# Nanobody edits against a DUF177 domain-containing protein

The target is a DUF177 domain-containing protein from a Tissierellia bacterium.

Target sequence: MKKLISALQFQNSVEFDENYLLDLGGEGEDKAHIWGRLSREGQEYVLDYEGDALLSSTCDRCLEACQCSIHVDYCEQLDEETMEMGLEEIARQEFILQRPLQILCSQDCKGLCIHCGANLNKGACNCEAPVDPRLEKLLTLIKD

Starting nanobody, numbered sequentially: EVQLVESGGGLVQAGGSLRLSCVASGIDFRLIYMAWYRQPPGNERDWVATIVDDREYYADSVKGRFTVSRDNAKNTLYLQMNSLEPEDTATYYCWDLQYDIWGQGTLVTVSS

In silico complex, binder last:
């Protein structure tokens, strides 16, 4: 942030293109890319950027490791507190805010068999064996 | 193991079109973040286009002429190149961020 603000002493806006490793609440640090500009409009600063991040996580239906993308579009007038956070932290918070509620390996994920727990994406299961009636009722209530 | 194999390069007249393909094999999960790069003869490798899920990004020099796309069922990345110019002559490489691997490249030659 300080480097960008210093450049604004000589011009009305400065462009940036930055790559980060961010903790987005997944399984470790995730690659993120942002690009945009910081502008000075009178006595105020405007931060305007887009970005993409690739979140490593676990599929909510089949429990296999997977990745999903997060896209951000940010345009805000900065206050002093936000300016002191810096560009990386501003981006991290916005990517977390835009994180999807459900993470799937594919929109077509078939999930797990409710009887044996087999991953239906890897083929059909052949389980027709009886299960505990109490568990069977619970499983039929917990779908999707 | 995981491999990317490009194809579809060749010789074409200026103003012509080509479609490049990049087939991914040995993968365990869907590829989300892929790109095309090119290396002109005697020059550095330049970024051409990127696809992130359903979003497409293009270098200014190819915007409006090239289209990146993907067929997830076939694990194949495409680059449709229209209105080709001699300056588009290069070896074109497919790249995947998730495995951080490159293909072998496919040569495109655009003659005047």
């Amino acid at each position: 942030m300080k480097k960008l603000i210093s450049a604004l002493q000589f011009q009305n806006s400065v462009e940036f293109d930055e790559n980060y490793l961010l903790d987005l609440g997944g399984e470790g640090e995730d690659k993120a890319h942002i690009w945009g500009r910081l502008s000075r409009e009178g006595q105020e600063y405007v931060l305007d950027y887009e970005g993409d991040a690739l979140l490593s996580s676990t599929c909510d239906r089949c429990l296999e490791a997977c990745q999903c993308s997060i896209h951000v579009d940010y345009c805000e007038q900065l206050d002093e507190e936000t300016m002191e956070m810096g560009l990386e932290e501003i981006a991290r918070q916005e990517f977390i805010l835009q994180r999807p509620l459900q993470i799937l390996c594919s929109q077509d994920c078939k999930g797990l068999c409710i009887h044996c727990g087999a991953n239906l994406n890897k083929g059909a299961c052949n389980c027709e064996a009886p299960v505990d009636p109490r568990l069977e009722k619970l499983l039929t209530l917990i779908k999707d | 193991e995981v491999q990317l194999v490009e194809s579809g390069g060749g010789l074409v007249q200026a103003g012509g079109s080509l479609r490049l393909s990049c087939v991914a094999s040995g993968i365990d999960f869907r590829l989300i973040y892929m790109a095309w790069y090119r290396q002109p003869p005697g020059n550095e490798r330049d970024w051409v286009a990127t696809i992130v899920d359903d979003r497409e990004y293009y270098a200014d020099s190819v915007k409006g002429r090239f289209t990146v796309s993907r067929d997830n069922a076939k694990n194949t990345l495409y680059l449709q190149m229209n209105s080709l110019e001699p300056e588009d002559t290069a070896t074109y490489y497919c790249w995947d961020l998730q495995y951080d691997i490159w293909g072998q490249g496919t040569l495109v030659t655009v003659s005047s």

All structures and binding outcomes here are computational predictions, and none has been measured.

## Round 1: W95R

The binder's Trp95, in CDR3, has no consistent target contact. With arginine there, predicted binding is greatly reduced and the binder cannot be placed reliably. The contacts do not explain the loss, and the starting design remains the template.

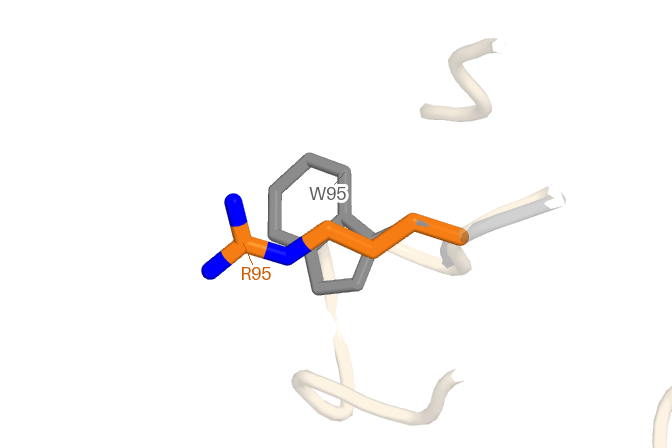
W95R overlaid on the earlier pose, with the old side chain gray and the new orange; target residues, blue in close-ups, are too distant to appear. These views use one predicted model apiece and draw its polar contacts as dashes; the text follows the consensus of the predictions, so the two can differ.

## Round 2: L97M

Leu97, in CDR3, lies against the target's Lys31 and Leu54. Methionine improves the modelled interface greatly and is carried forward. Met97 meets target Lys31 and Ala32 and forms a backbone hydrogen bond with Lys31, while binder Tyr33 gains contact with target Asp52. The flexible, unbranched side chain may settle more easily against this strand.

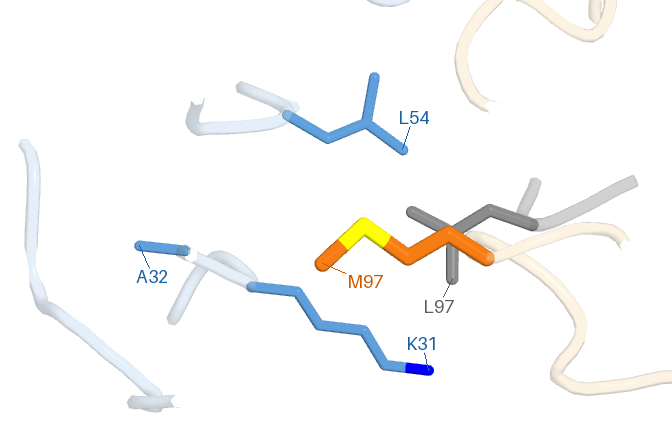
L97M with target Lys31, Ala32 and Leu54.

## Round 3: T50N+D53I+Y57S

In CDR2, Thr50 has no lasting contact and Asp53 grazes target Ser69. Tyr57 rests against target Trp35 and Asp52 and hydrogen-bonds to Asp52 and His71. The variant is predicted to bind more tightly and becomes the template.

The pose shifts, and binder Phe29 leaves the target. Asn50 hydrogen-bonds to target His33 and Asp52, Ile53 covers Leu54, Gln67, Cys68 and Ser69, and Ser57 retains the Trp35 contact and Asp52 bond. Added polar pairing and nonpolar burial could both help, but no edit can be credited alone.

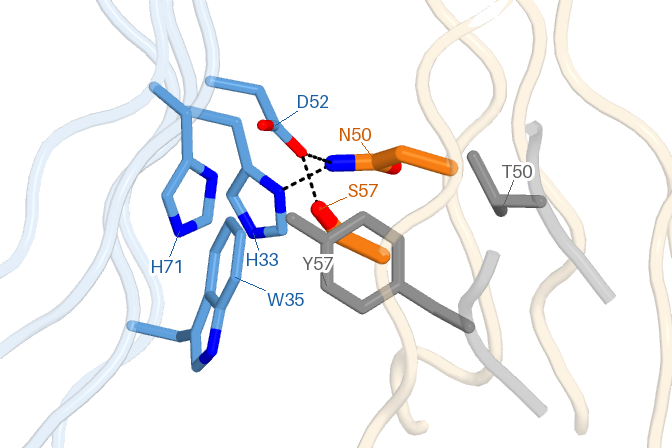
Y57S and T50N with target His33, Trp35, Asp52 and His71.

## Round 4: V52I+I53L+Q98K

In CDR2, Val52 contacts the target's Asp52, Leu54 and Ser69, beside Ile53 on the Leu54 patch. Gln98, in CDR3, only brushes target Lys31, Leu54 and Gln67. Predicted binding is reduced, so the template stands. Ile52 adds target Ala53, Leu53 loses Gln67, and Lys98 just reaches Gln67. Crowding or the added charge might be responsible, but the effects cannot be separated here.

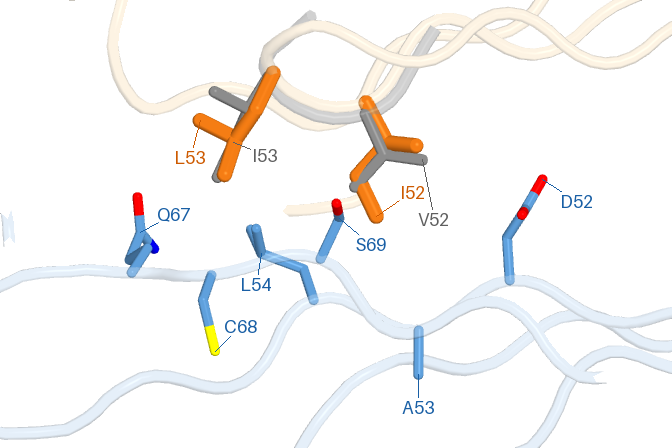
V52I and I53L with target Asp52 to Leu54 and Gln67 to Ser69.

## Round 5: I53V

The binder's Ile53 spans target Leu54, Gln67, Cys68 and Ser69. With valine, the modelled interface deteriorates sharply. Val53 keeps only a faint contact with Ser69, and binder Val52 loses Leu54 and Ser69. Valine is probably too short to fill the patch.

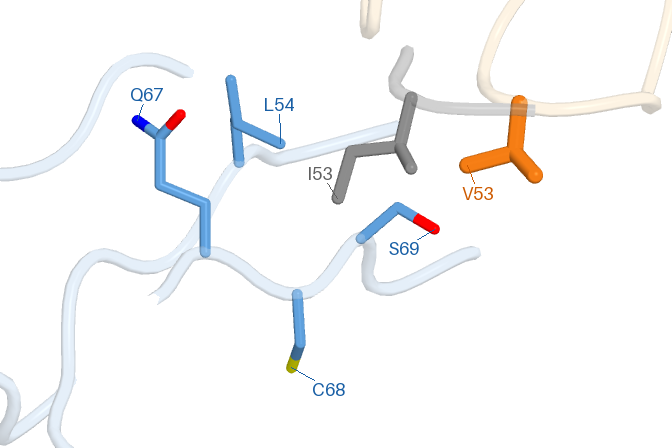
I53V with target Leu54, Gln67, Cys68 and Ser69.

## Round 6: I53Y

Tyrosine replaces the same Ile53, which the template holds against the target's Leu54 patch. This variant is predicted to bind much more weakly. Tyr53 contacts only Ser69, and binder Tyr33 and Asn50 lose their hydrogen bonds to target Asp52. A large, rigid ring seems to fit poorly and to unsettle the surrounding interface.

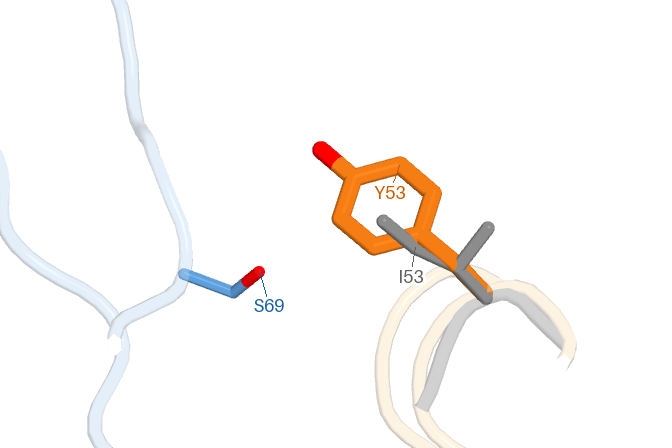
I53Y with target Ser69, the old binder overlaid on the new pose.

## Round 7: W95R

In the current template, the binder's Trp95 leans against target Asn19. With arginine, predicted binding is improved, and the edit is kept. Arg95 only skims Asn19. Binder Met97 gains target His33 but loses its backbone bond to Lys31, and binder Tyr37 loses its bond to Asn19.

These contacts offer no clear reason for the gain. The contrast with round 1 suggests that the effect depends on the intervening edits and the shifted pose.

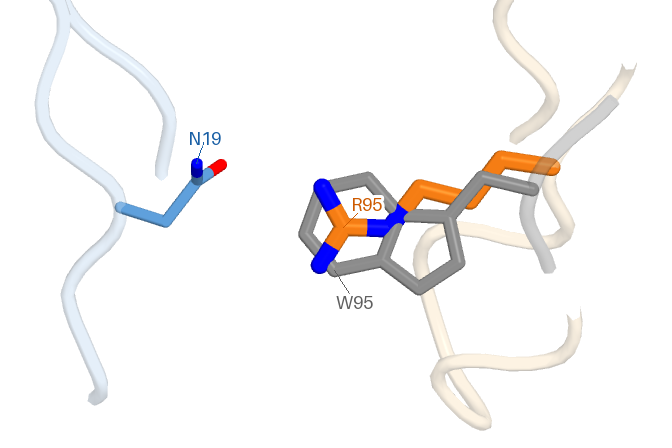
W95R with target Asn19.

## Round 8: Y33F

Tyr33, in CDR1, contacts target Lys31 and Leu54 and hydrogen-bonds to the Asp52 backbone. Phenylalanine leaves predicted binding essentially unchanged and is not adopted. Phe33 lies against Lys31, Asp52, Ala53 and Leu54, suggesting that ring packing can make up for the missing hydroxyl.

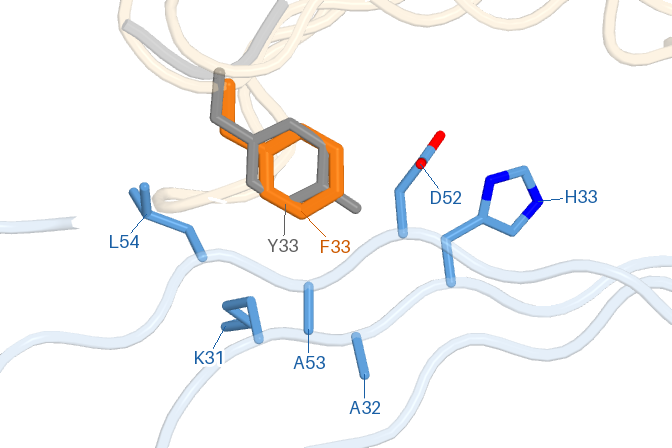
Y33F with target Lys31 to His33 and Asp52 to Leu54.

## Round 9: S57R

The binder's Ser57 touches target Trp35 and hydrogen-bonds to Asp52. The modelled interface deteriorates greatly with arginine. Arg57 still meets Trp35 but bonds to His71 in place of Asp52. Binder Asn50 loses its bond to target His33, and binder Lys63 its salt bridge to target Glu50. Despite the acidic residues nearby, the long cationic side chain appears to disrupt existing polar pairs.

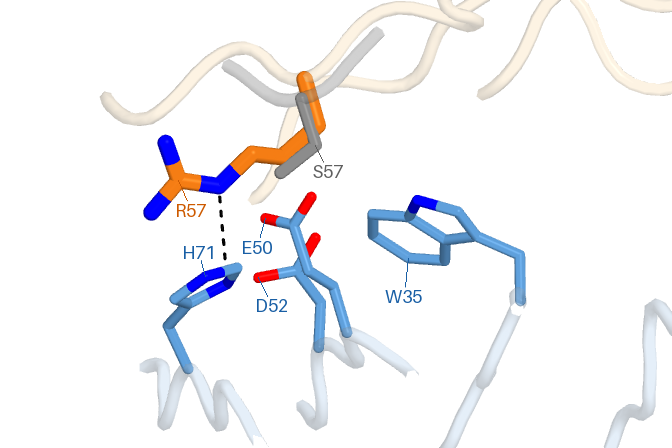
S57R with target Trp35, Glu50, Asp52 and His71.

## Round 10: Y33K

Lysine replaces the binder's Tyr33, which sits against target Lys31 and Leu54 and bonds to the Asp52 backbone. Predicted binding is greatly reduced. The binder adopts a different pose, with Lys33 against target Tyr74 and Leu97 and in a salt bridge with Glu94. Losing the ring and placing a positive charge near Lys31 probably disfavors the original site.

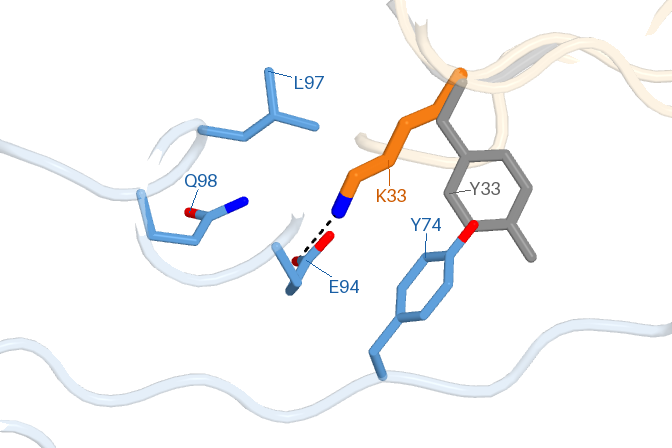
Y33K with target Tyr74, Glu94, Leu97 and Gln98, the old binder overlaid on the new pose.

## Round 11: V52Y

The binder's Val52 nestles among target Asp52, Leu54 and Ser69. The tyrosine variant is predicted to bind far more weakly. Tyr52 hydrogen-bonds to Asp52 and the Ile70 backbone but gives up Leu54, and binder Arg55 loses its bond to target His71. The new bonds apparently do not compensate for a compact nonpolar fit.

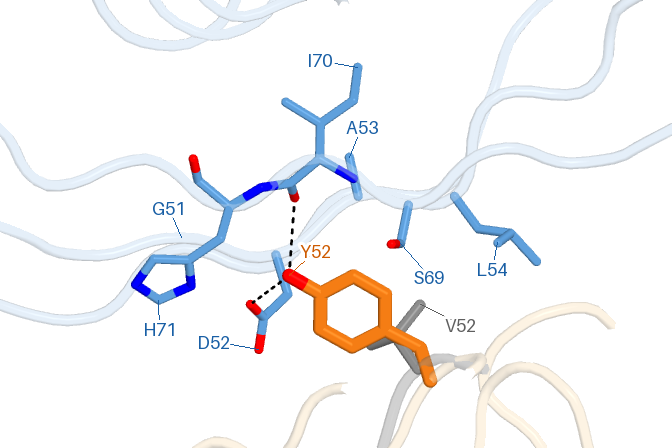
V52Y with target Gly51 to Leu54 and Ser69 to His71.

## Round 12: R55Y

Arg55, in CDR2, lies along target His71 and hydrogen-bonds to it. With tyrosine, predicted binding is about the same, and the template keeps arginine. Tyr55 retains the contact without the bond, so covering the histidine may matter more than charge.

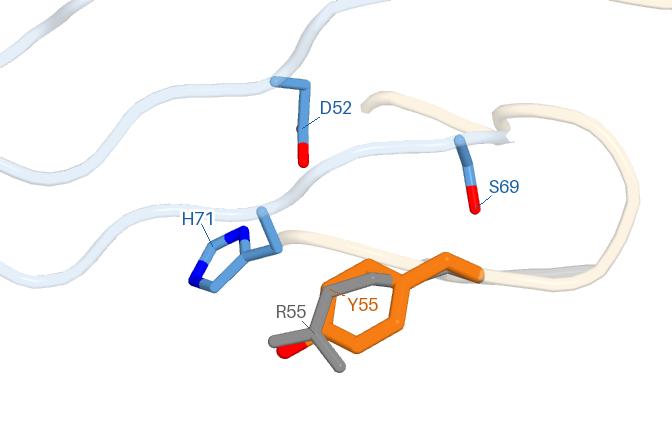
R55Y with target Asp52, Ser69 and His71.

## Round 13: I53L

The binder's Ile53 now contacts target Leu54, Gln67 and Cys68. Leucine alone leaves the modelled interface about as good and is not carried forward. Leu53 covers Leu54, Cys68 and Ser69, consistent with a preference for an aliphatic side chain of this size. The round 4 loss therefore more likely involves V52I or Q98K, although that template differed.

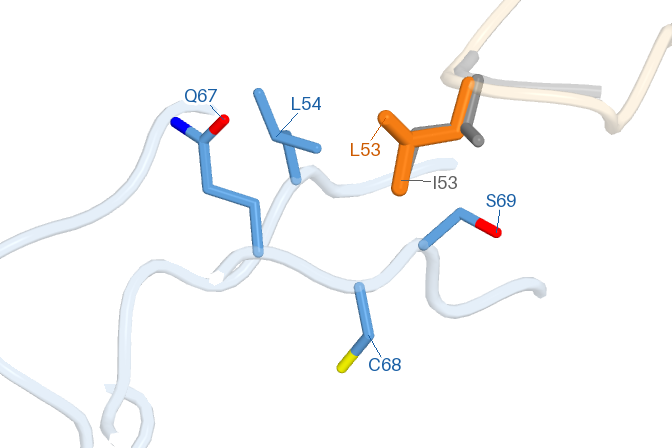
I53L with target Leu54, Gln67, Cys68 and Ser69.

## Round 14: R95K

The binder's Arg95 makes only glancing contact with target Asn19. Predicted binding is effectively unchanged with lysine, so arginine stays. Lys95 has no persistent target contact, while binder Asp100 gains a salt bridge to target Lys31. A specific arginine contact thus seems unnecessary.

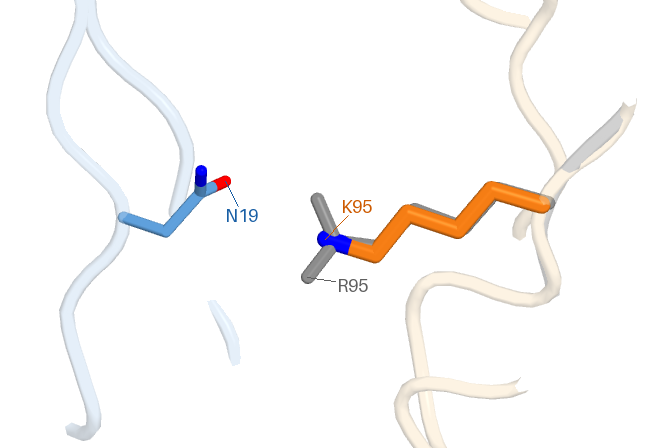
R95K with target Asn19.

## Round 15: V52E+S57T+Y58F

In CDR2, Val52 contacts target Asp52, Leu54 and Ser69, Ser57 meets Trp35 and bonds to Asp52, and Tyr58 has no regular contact. The modelled interface deteriorates severely, and no reliable pose emerges. Repulsion between binder Glu52 and target Asp52 is plausible, but the edits are not isolated.

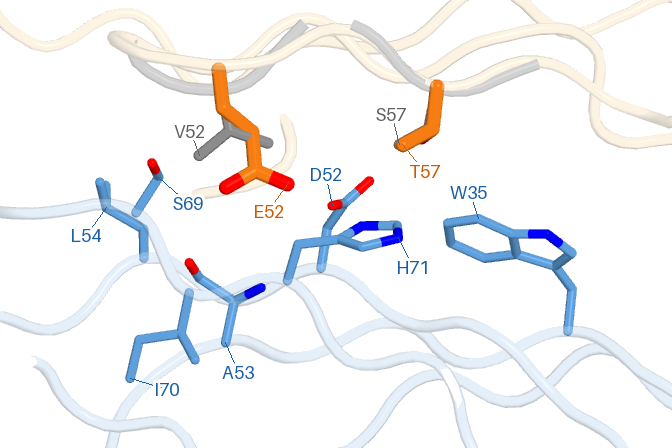
V52E and S57T overlaid on the earlier pose, with target Trp35, Asp52 to Leu54 and Ser69 to His71.

## Round 16: R55K+S57D+D100N

The binder's Arg55 bonds to target His71 and Ser57 to target Asp52, while Asp100, in CDR3, just reaches target Lys31. Together the edits greatly reduce predicted binding, leaving the binder's placement uncertain. Binder Asp57 would bring a negative charge close to target Asp52, though the other edits may also contribute.

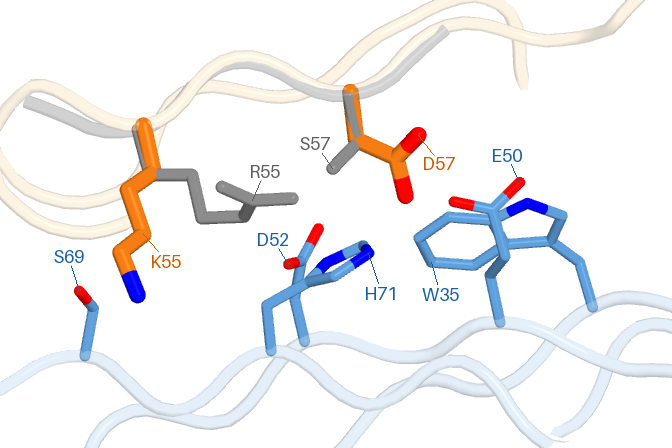
S57D and R55K overlaid on the earlier pose, with target Trp35, Glu50, Asp52, Ser69 and His71.

## Final design and target preferences

The best design is the round 7 template, carrying T50N+D53I+Y57S+W95R+L97M. It has a confidently modelled interface and is predicted to bind far more tightly than the starting nanobody.

Final sequence: EVQLVESGGGLVQAGGSLRLSCVASGIDFRLIYMAWYRQPPGNERDWVANIVIDRESYADSVKGRFTVSRDNAKNTLYLQMNSLEPEDTATYYCRDMQYDIWGQGTLVTVSS

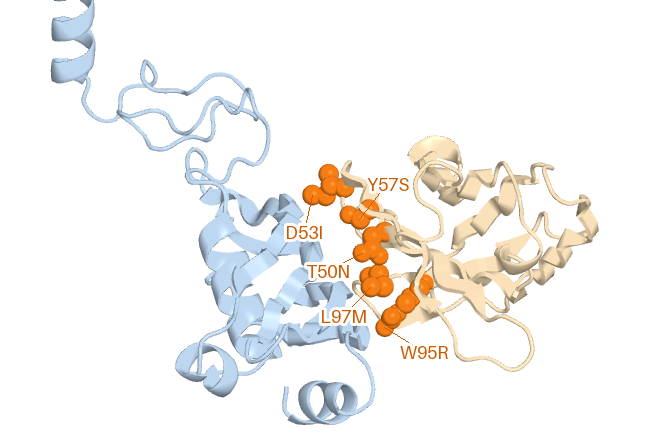
The final complex, with the target pale blue, the binder pale orange and side chains that differ from the start as orange spheres.

The predictions favor closely fitted nonpolar side chains around the target's Leu54: valine at binder position 52, isoleucine or leucine at 53, and tyrosine or phenylalanine at 33. Beside this patch, binder Asn50 and Ser57, introduced together with Ile53, supply neutral hydrogen bonds to target Asp52. Framework Trp47 covers target His33 and Trp35, and framework Lys63 pairs with target Glu50.

Methionine is favored over leucine at binder position 97, near target Lys31 to His33. Position 55 accepts arginine or tyrosine against target His71. Position 95 accepts arginine or lysine, with arginine favored only after the other edits are in place.

The predictions disfavor valine at binder position 53, tyrosine at 52 or 53, lysine at 33 and arginine at 57. Acidic residues facing the target's Asp52 also look unfavorable, although that evidence comes only from combined edits.